Side-chain substitutions in a minibinder against a YlbF family regulator

The starting design is a 70-residue minibinder that lays two helices across a largely helical surface of its target, a YlbF family regulator. All structures and binding outcomes described here are computed predictions, and none comes from an experiment.

Target sequence: MNKVEIALNALTTELANDKRVVEFKKVKALIESDAYLKNAEARLKELQRLMTQNAFNEEKHNEYKREYLRLKNNYETHPYLINYNSLLSEIEDLLYSLKTVIE

Starting design: RKDRRGFSSRLLRLAQDVIRAAYEEAERRALDADEDDDDRDDRRRRRKTRDKATDRILFRLRKFLEKFLD

Predicted structure:
């Protein structure tokens, strides 16, 4: 399959070098290795458990809920996550466009 | 202003090159088999070969891109 394989390899090479794909890979690695983001993610999961465990203790539940909402907002507005989500959306649009051209 | 697509003309051209190559392969295979078939069978065979090539292309592209999205 020479001509189809050559054309497909050219396309996948261009995708691998696409500026958005390269940057997505970088920011994903930064998120996975960032100590603050790793700790924040773990604490958010713990806070969800604490809120569930204290569902009938209004004072404690609301205390954990306030901390959860504050940390979640800081986490979701972190520049790395903003960049990650923006790039993911662009890449998903790219994938959809390629699918529609090929099908 | 945010570009939701971001699909460059180079990426579009390369995708079209893949499709053109797949159609040319389907046409070549249909012509090689044409000695024994009528015109309706030829059209169905070309569509079947094209669909098979398209499925292979989509599968390989999906596998390639999953490395970045996971």
């Amino acid at each position: 399959m020479n001509k189809v394989e050559i054309a497909l390899n050219a396309l996948t090479t261009e995708l691998a070098n696409d500026k958005r794909v390269v940057e997505f890979k970088k920011v994903k690695a930064l998120i996975e290795s960032d100590a603050y983001l790793k700790n924040a993610e773990a604490r958010l999961k713990e806070l969800q458990r604490l809120m569930t465990q204290n569902a009938f203790n209004e004072e404690k539940h609301n205390e954990y809920k306030r901390e959860y909402l504050r940390l979640k907002n800081n986490y979701e507005t972190h520049p790395y996550l903003i960049n990650y989500n923006s790039l993911l959306s662009e890449i998903e649009d790219l994938l959809y466009s390629l699918k529609t051209v090929i099908e | 202003r945010k570009d939701r697509r971001g699909f460059s003309s180079r990426l579009l051209r390369l995708a079209q090159d893949v499709i053109r190559a797949a159609y040319e392969e389907a046409e070549r295979r249909a012509l090689d088999a044409d000695e024994d078939d009528d015109d309706r069978d030829d059209r169905r065979r070309r569509r079947k070969t094209r669909d098979k090539a398209t499925d292979r292309i989509l599968f390989r592209l999906r596998k390639f891109l999953e490395k970045f999205l996971d």

The binder's first helix runs along target Ala7, Leu11 and Glu14 and also reaches Val101 and Ile102. Its second helix covers target Leu8, Leu15, Leu95 and Ile102, ending near Phe24 and Lys28. Each candidate makes substitutions in the current lead, the best binder so far, and these are carried forward only if it ranks higher.

The first candidate has alanine in place of Leu14, a first-helix residue resting against target Ala10, Leu11 and Glu14. Computed binding goes down. Alanine reaches only target Leu11, and binder Leu12 loses target Val101, suggesting that the leucine supplies useful nonpolar coverage.

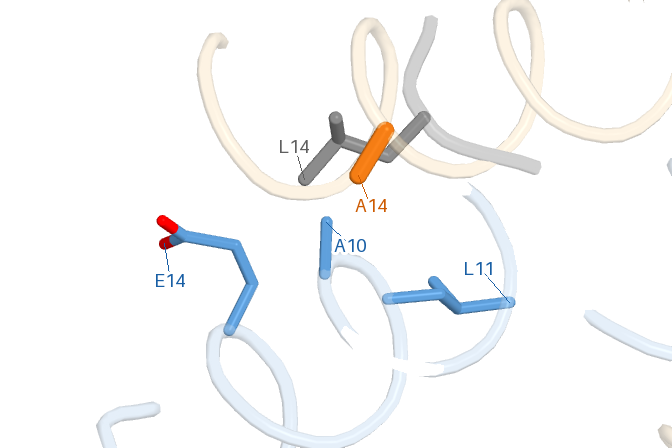
Alanine in place of binder Leu14, with the old side chain gray, the new one orange, and target Ala10, Leu11 and Glu14 blue. The close-ups each come from a single predicted structure, whose polar contacts are dashed; the description keeps to bonds found in a majority of the models.

Next comes leucine in place of Gln16, which only grazes target Val101 from the first helix. This candidate ranks far lower. No reliable bound arrangement emerges, and the glutamine's marginal contact does not explain so large a loss.

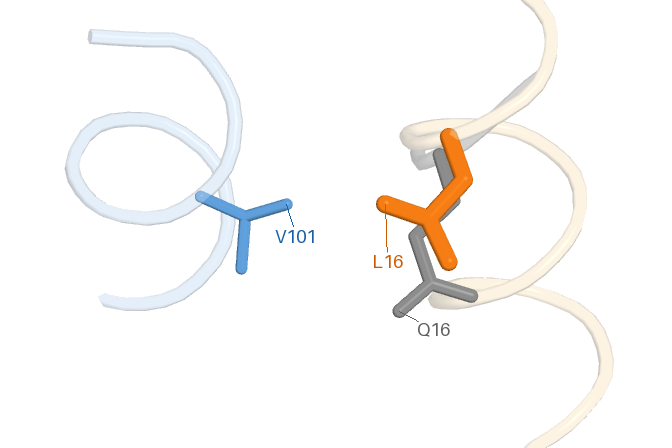
Leucine in place of binder Gln16, with target Val101.

On the second helix, valine in place of Ile57 comes with phenylalanine in place of Leu65; the old residues touch target Ile102 and Leu95, respectively. The pair is predicted to improve binding, and the candidate becomes the current lead. Valine keeps its contact, phenylalanine spans target Leu15, Ile91 and Leu95, and binder Val18 gains target Leu8. The ring plausibly fills a hydrophobic space between the target's helices, although neither substitution is tested alone.

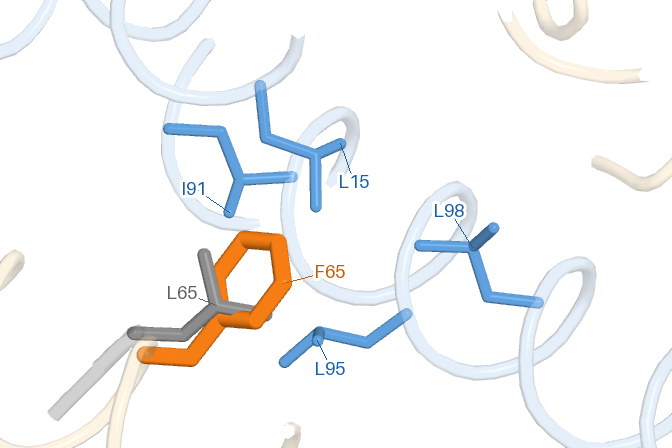
Phenylalanine in place of binder Leu65, with target Leu15, Ile91, Leu95 and Leu98.

Another candidate has lysine in place of binder Leu11, which lies against target Glu14 and Leu15, and serine in place of Phe65, which meets target Leu15, Ile91 and Leu95. It is expected to be a weaker binder. Lysine forms salt bridges with target Glu14 and Asp18 but approaches the like-charged Arg20, while serine scarcely reaches target Leu95. Lost hydrophobic packing and charge repulsion may both outweigh the new ion pairs.

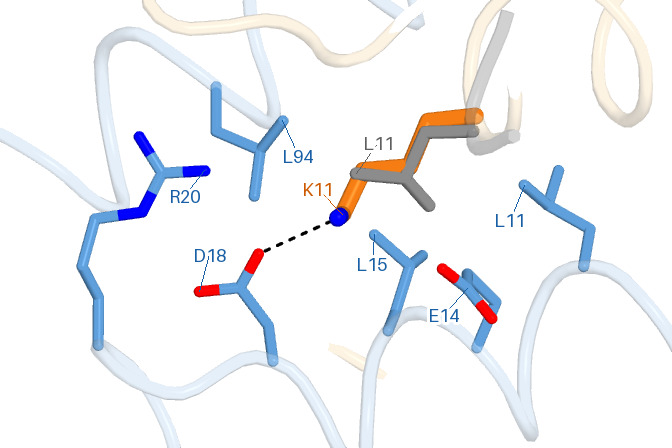
Lysine in place of binder Leu11, with target Glu14, Leu15, Asp18, Arg20 and Leu94.

Methionine in place of Leu61 alters a second-helix residue that contacts target Leu8 and Leu11. The candidate ranks lower. Methionine keeps target Leu11 and trades Leu8 for Leu98 and Ile102. Giving up target Leu8 may be costly in this setting, though the contacts do not settle the cause.

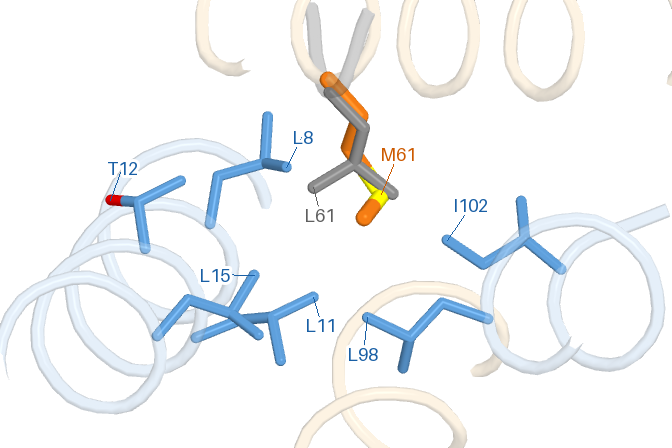
Methionine in place of binder Leu61, with target Leu8, Leu11, Leu98 and Ile102.

Glutamate in place of Arg10 is then paired with leucine in place of Phe64. The first-helix arginine forms a salt bridge with target Glu14, and the second-helix ring covers target Thr12, Leu15 and Ala16. Computed binding falls sharply, leaving no trustworthy model of the complex. Setting an acid opposite another acid and shrinking a hydrophobic contact could each be responsible.

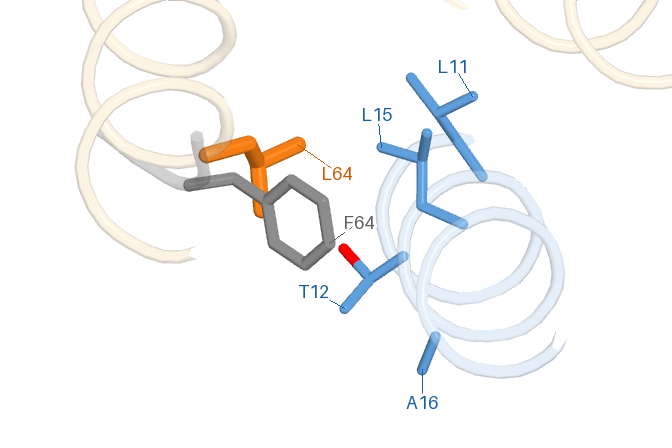
Leucine in place of binder Phe64, with target Leu11, Thr12, Leu15 and Ala16.

In the binder's opening loop, glutamate in place of Lys2 and asparagine in place of Arg5 change residues with no persistent target contact. The ranking is essentially unchanged, and the current lead stays. Neither new residue engages the target steadily, which probably explains the indifference to charge here.

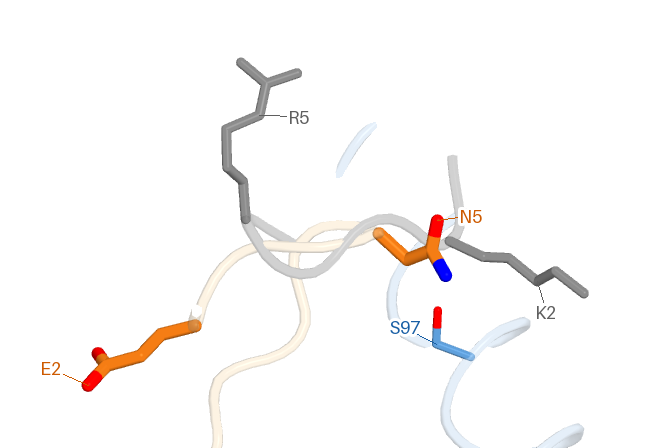
Glutamate and asparagine in place of binder Lys2 and Arg5, with target Ser97 and the old binder overlaid on the new pose.

Late in the second helix, valine in place of Phe68 removes a ring that leans on target Val21 and Lys25. This candidate ranks higher and takes over as the current lead. Valine itself retains only target Val21, but binder Val57, Phe65 and Leu69 gain target Leu8, Leu94 and Leu88, respectively. The smaller side chain may let the whole helix settle more closely.

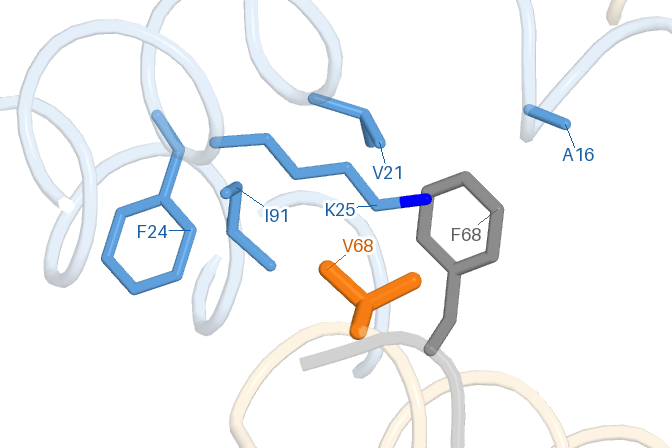
Valine in place of binder Phe68, with target Val21, Phe24 and Lys25.

One position along is arginine in place of Leu69, which now touches target Phe24 and Leu88. Predicted binding holds level, so the leucine remains. Arginine keeps target Leu88 and forms a salt bridge with Glu92, while contact with target Phe24 passes to binder Val68. The ion pair may merely compensate for the leucine's packing.

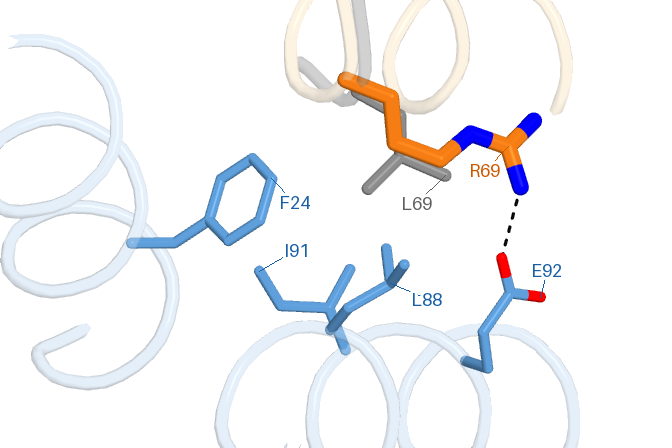
Arginine in place of binder Leu69, with target Phe24, Leu88, Ile91 and Glu92.

Back on the first helix, alanine in place of Val18 shortens a side chain touching target Ala7, Leu8 and Leu11. Computed binding goes up, and the substitution joins the current lead. Alanine contacts only target Ala7, yet binder Arg56 now meets target Val4 and pairs with Glu5, and binder Arg60 hydrogen-bonds to target Asn9. Although some packing is lost elsewhere, less bulk here appears to bring the second helix's arginines within reach of their partners.

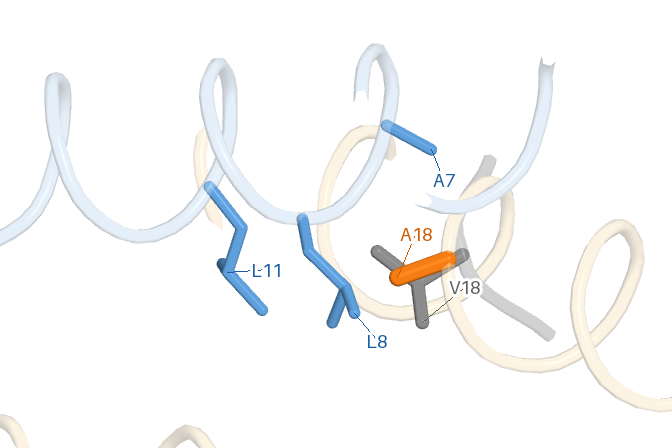
Alanine in place of binder Val18, with target Ala7, Leu8 and Leu11.

The following candidate has tyrosine in place of both Arg4, a loop residue without a steady partner, and Ala15, which brushes target Leu11, Leu98, Val101 and Ile102 from the first helix. The combination is predicted to impair binding. Binder Tyr4 stays unengaged, while Tyr15 presses against the alanine's former neighbours and hydrogen-bonds to the backbone of target Leu98. However, binder Leu12, Val57 and Leu58 lose target Val101, Ile102 and Glu103, respectively. The ring may act as a wedge, though the loop substitution could also contribute.

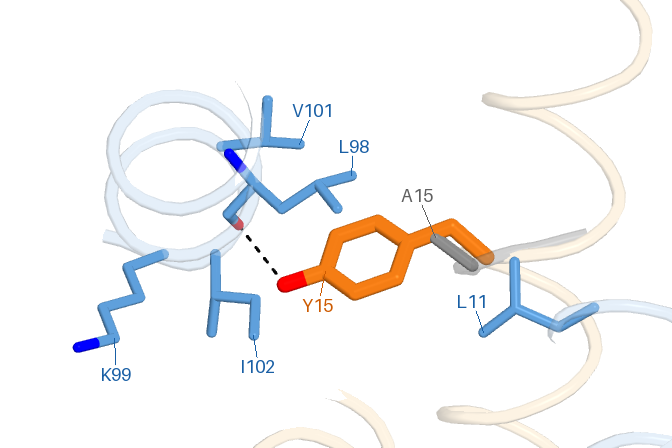
Tyrosine in place of binder Ala15, with target Leu11, Leu98, Val101 and Ile102.

At the binder's C terminus, tyrosine in place of Asp70 changes a residue joined to target Lys28 by a backbone hydrogen bond. The candidate ranks about level and is set aside. Tyrosine makes only glancing contact with that lysine, suggesting that the terminal hydrogen bond contributes little.

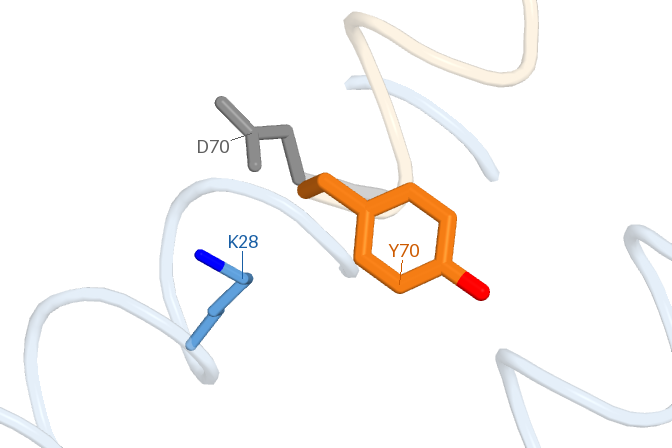
Tyrosine in place of binder Asp70, with target Lys28.

Serine in place of Ala15 is next combined with leucine in place of Ile19. The alanine lightly touches target Leu11, Leu98, Val101 and Ile102, and the isoleucine rests on target Ile102. Computed binding hardly moves, and neither is kept. Both new residues reproduce the old contacts, presumably because their sizes change so little.

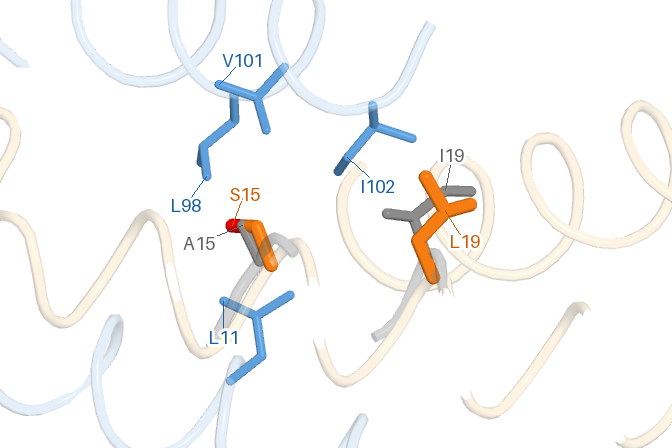
Serine and leucine in place of binder Ala15 and Ile19, with target Leu11, Leu98, Val101 and Ile102.

Methionine in place of Leu61 returns, now in a design where the leucine contacts target Leu11 and Leu98. This time predicted binding is about the same, and leucine is retained. Methionine keeps target Leu11 and exchanges Leu98 for Leu15. This position no longer has a contact with target Leu8 to lose, which may explain why the same substitution fares differently.

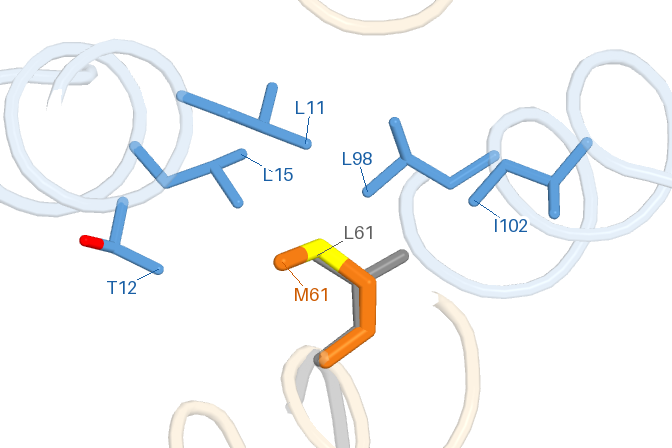
Methionine in place of binder Leu61, with target Leu11, Leu15 and Leu98.

Glycine in place of Leu12, which meets target Val101 from the first helix, accompanies phenylalanine in place of Thr54, which meets target Glu103 from the second. The candidate is expected to bind about as well as the current lead, which stands. Glycine nearly loses target Val101, and the ring adds target Ile102 while binder Leu58 loses both Ile102 and Glu103 of the target. Gains and losses may cancel.

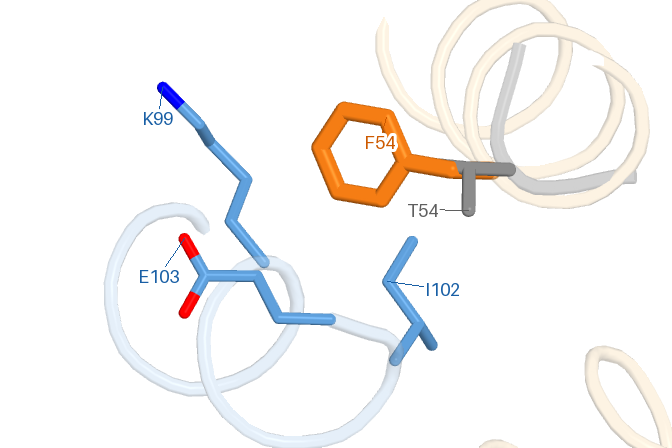
Phenylalanine in place of binder Thr54, with target Lys99, Ile102 and Glu103.

Phenylalanine in place of Leu69 enlarges a residue that at this stage touches target Phe24. The ranking shows no real change, and the substitution is dropped. The ring adds target Leu88 and Ile91, but binder Phe65 loses target Leu94. As with arginine here, contacts seem to be redistributed without net benefit.

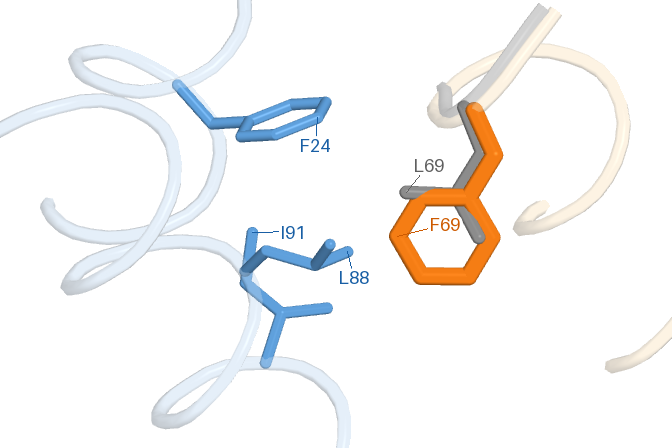
Phenylalanine in place of binder Leu69, with target Phe24, Leu88 and Ile91.

The best design overall has alanine in place of Val18, valine in place of Ile57, phenylalanine in place of Leu65 and valine in place of Phe68. It ranks far higher than the starting design, and its interface is predicted with confidence.

Final design: RKDRRGFSSRLLRLAQDAIRAAYEEAERRALDADEDDDDRDDRRRRRKTRDKATDRVLFRLRKFFEKVLD

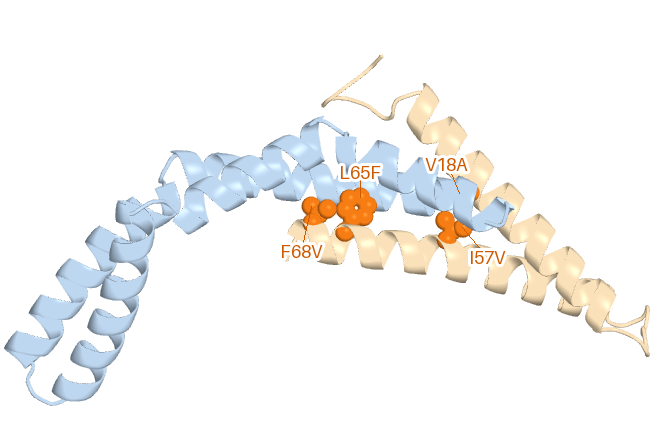
The whole final complex, with the target pale blue, the binder pale orange, and side chains that differ from the start as orange spheres.

Against this target, the predictions favor a hydrophobic core with complementary charges at its edges. Binder Leu14 covers target Ala10 and Leu11 better than alanine does, and methionine offers no advantage over Leu61. Binder Leu11, Phe64 and Phe65 surround target Leu15, with Phe65 extending to target Ile91 and Leu95, while binder Val57 and Leu58 meet target Ile102. At the edges, binder Arg10 pairs with target Glu14, and Arg56 and Arg60 with target Glu5. Support for binder Arg10, Leu11, Val57 and the two rings comes from paired substitutions, so their individual weights remain uncertain.

The predictions also favor small side chains at binder positions 18 and 68, where alanine and valine appear to let other residues engage, and probably at position 15. They favor keeping binder Gln16 over leucine, for unexplained reasons, whereas the substitutions tried at positions 2, 5, 69 and 70 make little difference. They argue against reversing the charge opposite target Glu14, putting polar residues in the core, and adding bulk that wins local contacts at the expense of neighbouring ones.